An arginine sits at the end of a helix on the target, a DUF4259 domain-containing protein from Corynebacterium, offering a binder both a positive charge and a long side chain to lean against. Around it lie a small hydrophobic patch, several glutamates and a loop with exposed backbone. The binder here is a nanobody, changed by one or two replacements at a time, with each candidate built on the running best and compared with it. Every structure and binding outcome described here is a computer prediction, and none has been measured.

The target sequence: MSSWDQKIFSDDDNIDFLDEIADLDEEDILEAVRDAVLLAADQDSASDQERTNGLAAATITAIWAGAPFSAGEVAERFPFIRGNSGELDEQLIESAAELLETVGDDEDEDVEQFLEALA

The starting nanobody: EVQLVESGGGVVQPGGSLRLSCAASGFTLSSYQSYWYRQAAGIERELIASINVRGKAFYVKSVKGRFTISRDNSENTMYLQMNSLRAEDTGLYYCATDYKSPGEKWPKAHWGQGTLVTVSS

In silico complex, binder last:
Amino acid sequence: MSSWDQKIFSDDDNIDFLDEIADLDEEDILEAVRDAVLLAADQDSASDQERTNGLAAATITAIWAGAPFSAGEVAERFPFIRGNSGELDEQLIESAAELLETVGDDEDEDVEQFLEALA
Amino acid sequence: EVQLVESGGGVVQPGGSLRLSCAASGFTLSSYQSYWYRQAAGIERELIASINVRGKAFYVKSVKGRFTISRDNSENTMYLQMNSLRAEDTGLYYCATDYKSPGEKWPKAHWGQGTLVTVSS
Repeated sequence: MSSWDQKIFSDDDNIDFLDEIADLDEEDILEAVRDAVLLAADQDSASDQERTNGLAAATITAIWAGAPFSAGEVAERFPFIRGNSGELDEQLIESAAELLETVGDDEDEDVEQFLEALA
Repeated sequence: EVQLVESGGGVVQPGGSLRLSCAASGFTLSSYQSYWYRQAAGIERELIASINVRGKAFYVKSVKGRFTISRDNSENTMYLQMNSLRAEDTGLYYCATDYKSPGEKWPKAHWGQGTLVTVSS
């Protein structure tokens, strides 16, 4: 069973992040996710919270690109994660993949399926 | 009246094979992302495989290389081919689809009733 999305979406900083964006319109949710990925991708300046939110946003980007989503309780609470949120530009896709690669170089094999969706 | 109906479960020996079917009615299956989940006794339902609208398949590590998800659009049916079955594969297998009902803002998972797979010697 993949646990990466369960881990990253259950972090309190990410529950707060998801709560903040959940009531936005679809376009604004996409932009918030995009901003979080790009902030975290600037790794020398990103805070720990920005990195944590960026990893969740990169995972959401992968799910929108077709990756499987196993965190069912989170999906019920934040249904936009399963939504087709519109176009994913190449910068977003590349930055999300780069960010997730910083997690997937160890024994955490669950990240690979999200990276596959972004390729 | 969106409906998913699983079939093909049964009793099989370790190392054996089964093919599960998920027949969809009330919507076009290929327009939505679809999944196979399984549930062993006393455990939460777990995702094991998915197929997206472009037809790309994804698998959890425990089934990768042994299970194959596929879709036949002319039959509006999704399949799970399960090879090299192990005792830990025993469970109730559900298909699900992220279907967006008219009037809903976001899609929701719609579930079948499940088909039982038992792997025992």

Numbering runs sequentially along each chain, without an antibody scheme. In the starting model, the nanobody's CDR3 meets that arginine, target R82, through D98 and P107, while W106 covers the neighboring hydrophobic patch. Binder residues Q33, N52, R54 and F58, from CDR1 and CDR2, gather around target A65 to P68.

What happens with Y59F in CDR2 and D98Y in CDR3? The candidate ranks worse than the starting design. Binder Y59 only grazes target Q113, but D98 lies against target R82 and forms a salt bridge with it. Tyrosine has no negative charge to offer, which may explain the loss, although the two replacements are not separated and the model cannot place this variant reliably.

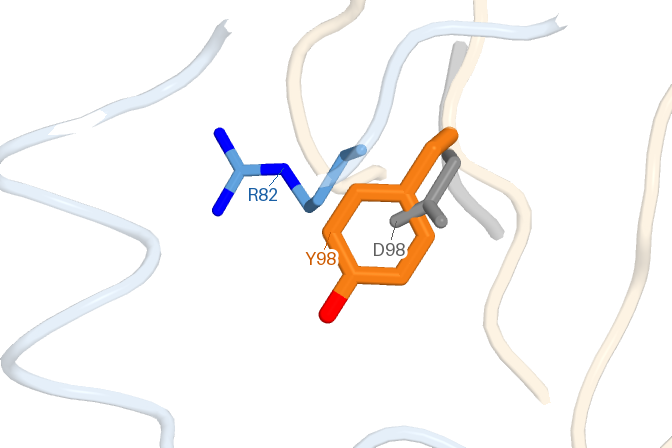
The D98Y replacement beside target R82, with the old side chain in gray, the new one in orange and the target in blue. Only one of the repeated predictions is pictured each time, with dashes for its possible hydrogen bonds; the discussion ignores those that don't recur across predictions.

How does F58M in CDR2 fare? It is predicted to be harmful. The binder's phenylalanine spans the target loop at G66, A67 and P68 and the helix at E116 and A117. Methionine is also hydrophobic, but a flexible chain is probably a poor substitute for that broad, flat ring. No dependable binding position emerges for it.

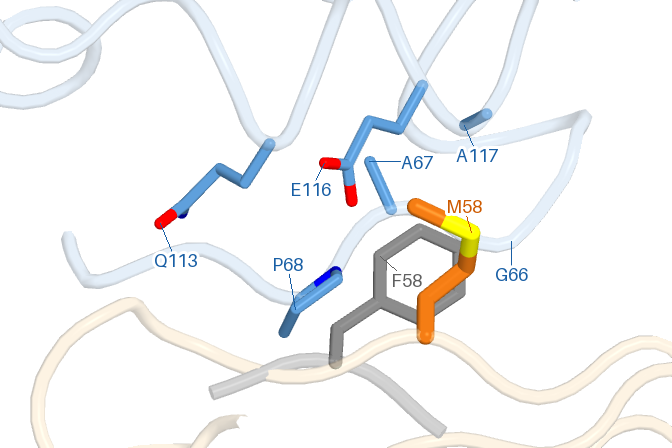
F58M with target G66, A67, P68, Q113, E116 and A117.

What about two tyrosines in CDR2, R54Y and F58Y? This pair comes out behind in the prediction. Binder R54 starts with a hydrogen bond to the backbone of target A65, which a tyrosine may not reproduce. At position 58 the ring remains, but its added hydroxyl needs room and a polar partner. With the variant's placement uncertain, either could be responsible.

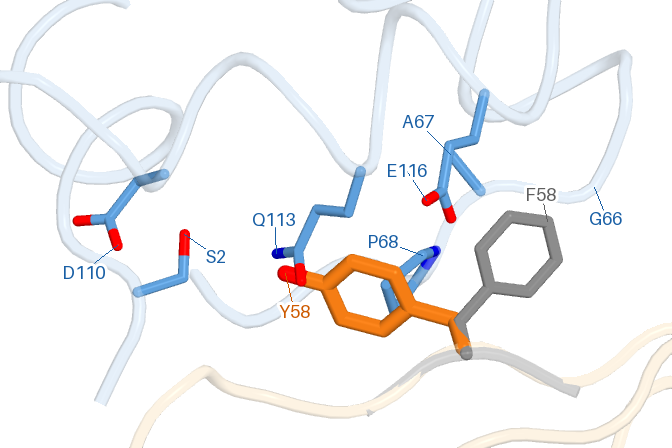
F58Y laid onto the earlier design's pose, near target residues including G66, P68, Q113 and E116.

How do Q33Y in CDR1 and N52S in CDR2 compare with the original residues? They bring a large predicted loss. Binder Q33 hydrogen-bonds to the backbone of target G66 and A67, and N52 rests against G66. Amide side chains suit exposed backbone because they both donate and accept hydrogen bonds. A bulky ring and a shorter serine plausibly spoil that fit, though the new contacts cannot be read with confidence.

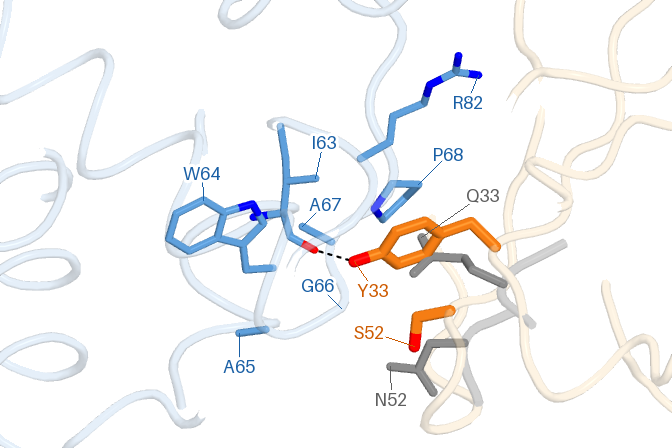
Q33Y and N52S beside target I63 to P68 and R82.

What does Y35A in CDR1 do? It is predicted to be harmless, ranking about the same. The tyrosine only brushes target F69, so there seems little to lose when alanine makes no lasting contact. Binder Q33 also gives up its hydrogen bond to target G66 without evident cost. The starting design remains the running best.

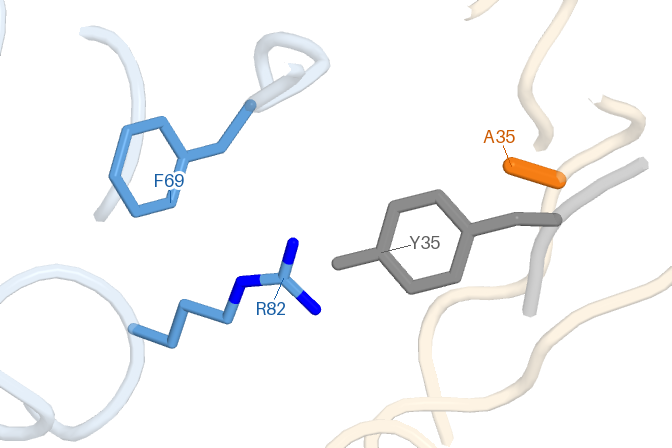
Y35A near target F69 and R82.

What if CDR3 takes W106M and P107Y? The nanobody becomes less likely to bind, by the model. Binder W106 spreads over target E26, I29, P79, F80 and G83, while P107 sits against R82 and G83. Methionine offers less surface, and removing proline may loosen the loop. Both explanations are inferences, since the variant settles into no trustworthy pose.

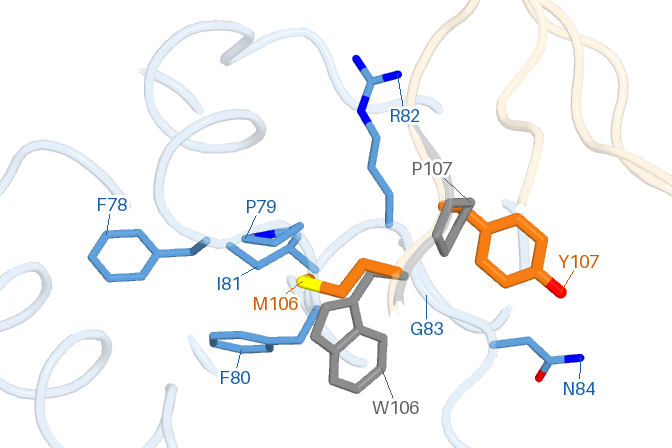
W106M and P107Y laid onto the earlier design's pose, beside target F78 to N84.

Where do S50W in CDR2 and A109W in CDR3 leave the design? Far behind in the prediction. The small original residues sit just within reach of the target, S50 at P68 and A109 at R82. Tryptophan may be too large for one or both spaces, but the model offers no reliable complex in which to check.

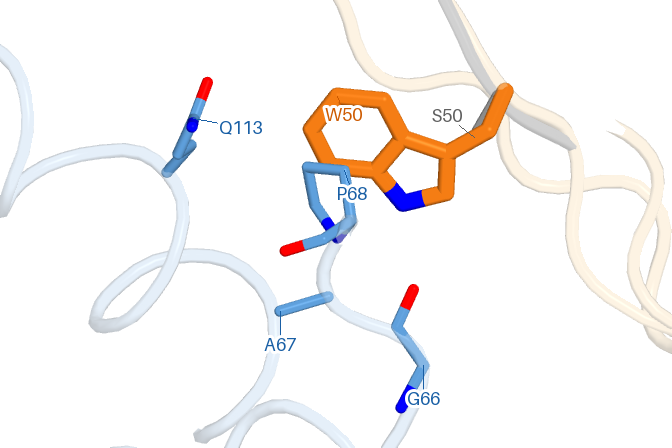
S50W laid onto the earlier design's pose, with target G66, A67, P68 and Q113.

And N52Y in CDR2, paired with P107L in CDR3? This candidate ranks far worse. It puts a large ring where binder N52 meets target G66, and removes the rigid proline that lies against target R82 and G83. Crowding at the first site or a changed loop shape at the second could account for it, though the new arrangement is unresolved.

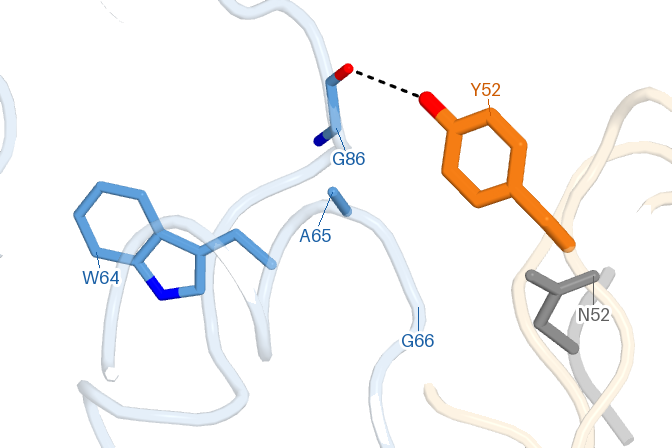
N52Y with target W64, A65, G66 and G86.

What comes of K100R and A109L, both in CDR3? A predicted gain, and this candidate becomes the running best. Binder K100 has no stable contact, whereas arginine lightly touches target E26 and G83. Leucine at 109 packs against target R82, which alanine scarcely reaches, and its nonpolar side chain probably suits the hydrocarbon stem of that arginine. Elsewhere, binder Y35 settles against target P68 and N52 gains a hydrogen bond to the G66 backbone, while F58 loses its packing on G66. Both replacements carry forward, and the credit belongs to the pair.

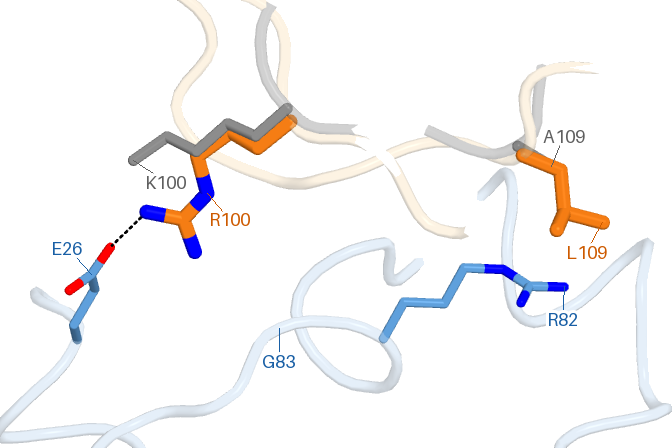
A109L and K100R with target E26, R82 and G83.

Does A57G in CDR2 make a difference? It is predicted to be helpful, and it joins the running best. Neither alanine nor glycine holds a contact with the target, but hydrogen bonds to the target backbone rearrange. Binder Q33 trades G66 and A67 for I63, S50 gains a bond to G66, and N52 gains one to A65. Binder Y35 meanwhile loses its packing on target P68. Glycine allows backbone shapes that alanine disfavors, so it may let CDR2 seat itself more comfortably.

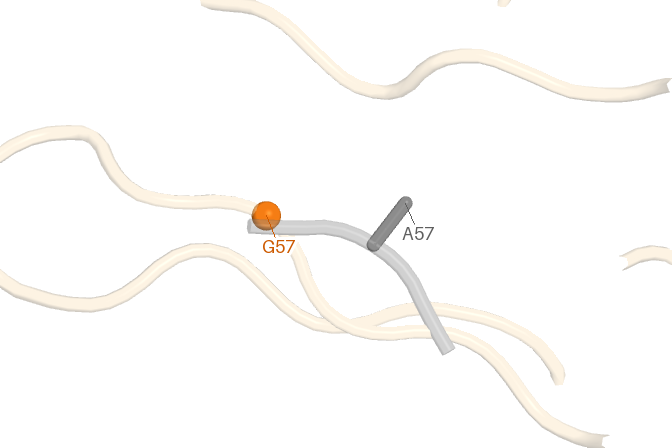
A57G, with no target residue close enough to be drawn.

How does the design respond to W106V in CDR3? Its ranking is essentially unchanged, so the running best keeps tryptophan. Of the target patch formed by E26, I29, P79, F80 and G83, valine retains only P79, which binder P107 now also contacts. Binder K105 loses a hydrogen bond to the backbone of target L24, and binder E44 comes near the like-charged target E73. The contacts do not explain why so much change costs so little.

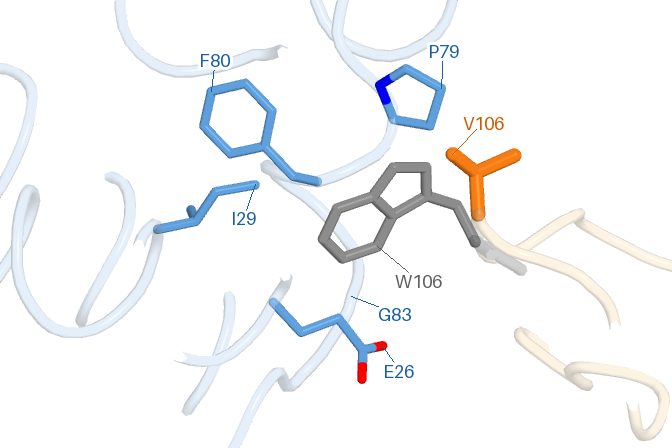
W106V with target E26, I29, P79, F80 and G83.

What is the effect of Q33V in CDR1 with L109Q in CDR3? The combination is predicted to be harmful. Valine's side chain cannot make the hydrogen bond from binder Q33 to the backbone of target I63, and it merely skims target S85. Glutamine at 109 exchanges leucine's packing on target R82 for a hydrogen bond. That new bond apparently fails to offset what the pair removes.

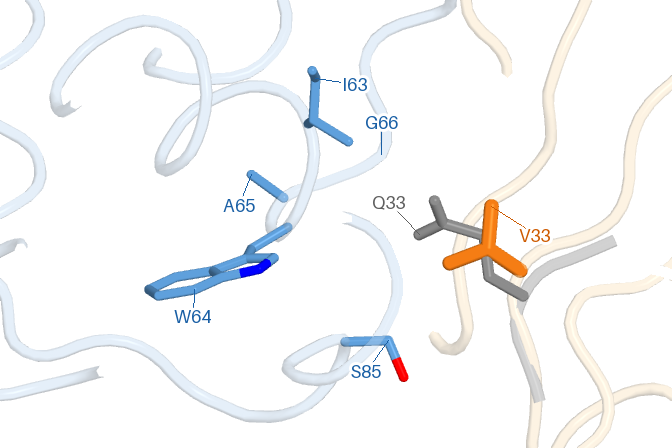
Q33V near target I63, W64, A65, G66 and S85.

How about V53I and R54L, side by side in CDR2? They come out ahead in the prediction, and both enter the running best. Beforehand, binder V53 just grazes target S85, and R54, no longer making its original hydrogen bond, only brushes A65 and G86. Neither new residue keeps a steady hold on the target, so direct contacts do not account for the gain. An effect on the loop's own shape is possible.

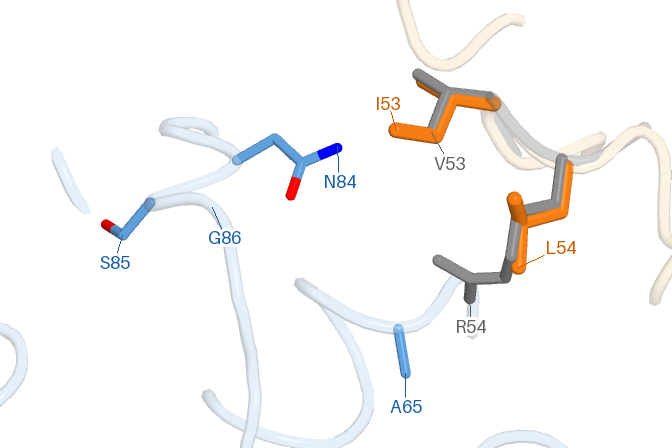
R54L and V53I near target A65, N84, S85 and G86.

What follows from Y59N in CDR2 and W106D in CDR3? A predicted loss. Binder position 59 is marginal either way, going from faint contact with target P68 and Q113 to P68 alone. Aspartate at 106 keeps only target P79, as valine does, but brings a negative charge to a largely hydrophobic patch beside target E26. Binder P107 also gains target P79 while losing R82, and F58 loses target E116. The charge is a plausible culprit, though Y59N cannot be excluded.

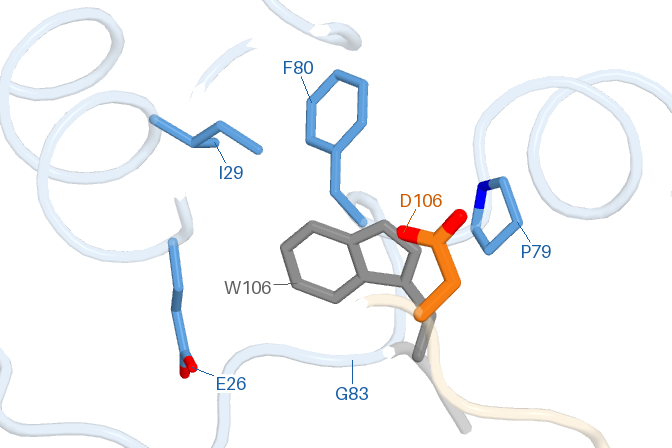
W106D with target E26, I29, P79, F80 and G83.

How do N52M and I53Q in CDR2 turn out? The candidate is much less likely to bind, by the model. Methionine lies against target A65 and G66 but cannot replace asparagine's hydrogen bond to the A65 backbone. Glutamine at 53 adds only a glancing touch on target N84. Binder Q33 also loses its bond to target I63, and P107 its packing on R82. The pattern suggests that nonpolar contact is a poor exchange for hydrogen bonding here.

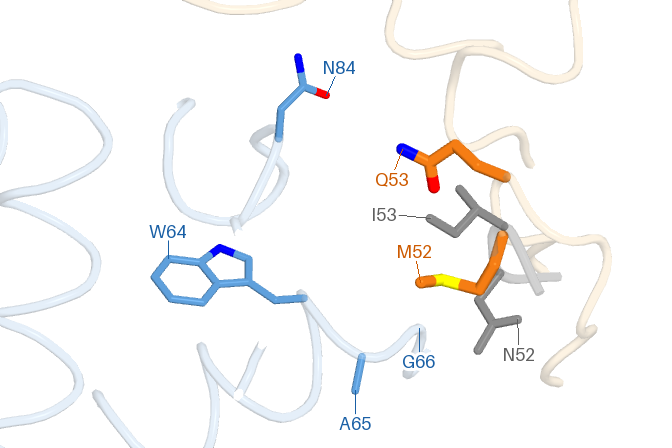
N52M and I53Q with target W64, A65, G66 and N84.

What if R100K and L109A restore the original CDR3? The design ranks far worse. In the running best, binder R100 now forms a salt bridge with target E26, and lysine forms it too. Alanine at 109, however, hardly reaches target R82, where leucine packs. This points toward L109 as the more important partner, although no candidate tests it alone.

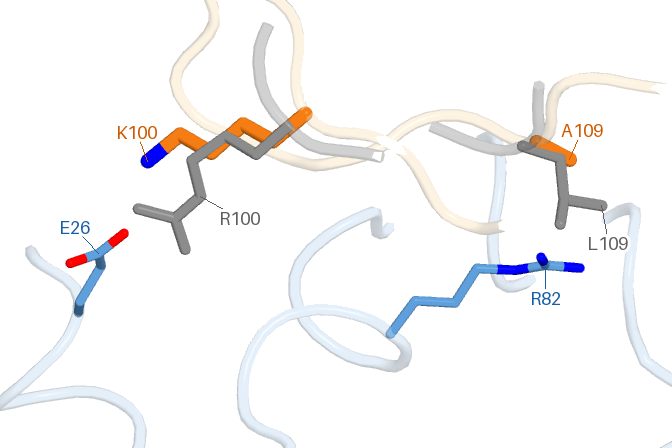
R100K and L109A with target E26 and R82.

What do Y35L in CDR1 and S50T in CDR2 bring? A large predicted loss. Leucine gives up the tyrosine's light contacts with target F69 and R82. Threonine keeps serine's hydrogen bond to the target G66 backbone and adds packing on P68, yet binder Q33 loses its bond to target I63, W106 loses G83 and P107 loses R82. Since Y35A is tolerated in the starting design, threonine's extra methyl may be nudging the nanobody out of position, but an effect of Y35L remains possible.

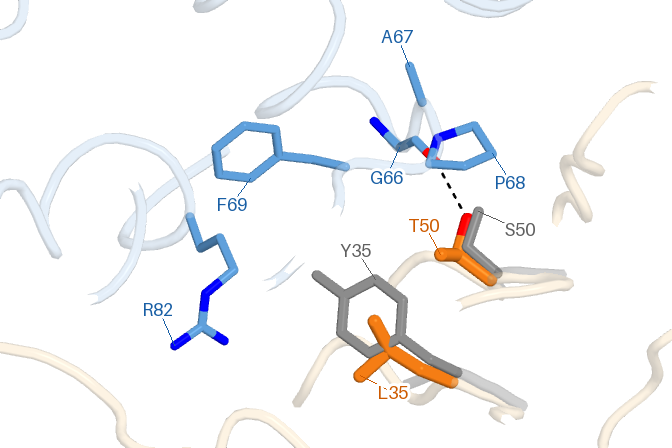
S50T and Y35L with target G66, A67, P68, F69 and R82.

The best design overall carries V53I, R54L, A57G, K100R and A109L. It ranks far better than the start, and its interface is predicted with confidence.

Its sequence: EVQLVESGGGVVQPGGSLRLSCAASGFTLSSYQSYWYRQAAGIERELIASINILGKGFYVKSVKGRFTISRDNSENTMYLQMNSLRAEDTGLYYCATDYRSPGEKWPKLHWGQGTLVTVSS

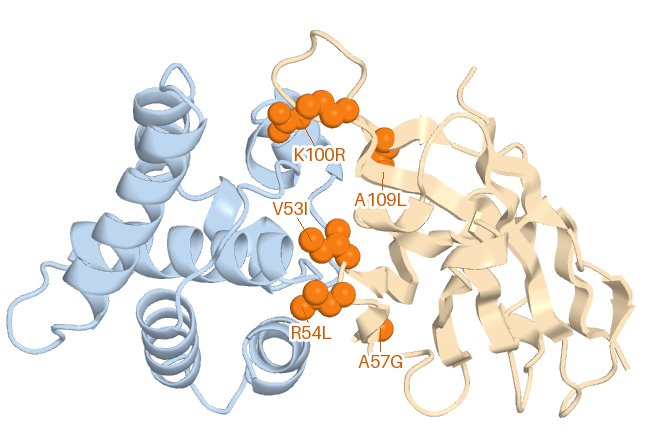
The whole final complex, with the target in pale blue, the binder in pale orange and the side chains that differ from the start as orange spheres.

The predictions favor a binder that surrounds target R82 with an acidic side chain at position 98 and nonpolar packing from P107 and L109. Along the target backbone at I63, A65 and G66, they favor compact hydrogen-bonding side chains, here binder Q33, N52 and S50, with glycine at 57 apparently helping them settle. Phenylalanine at binder position 58 links that target loop to the helix at E116 and A117, while framework L47 and V60 cover target P68. Positive charges at binder positions 61, 64 and 100 pair with target E109, E116 and E26, respectively. Binder position 106 appears to suit a hydrophobic residue, with valine ranking about as well as tryptophan.

The modelled results argue against methionine at binder position 58. With less certainty, because the replacements come in pairs, they also argue against added bulk at 50 or 52, losing the amides at 33 and 52, removing the charge at 98 or the proline at 107, placing an acid at 106, and exchanging leucine at 109 for something much smaller, much larger or polar.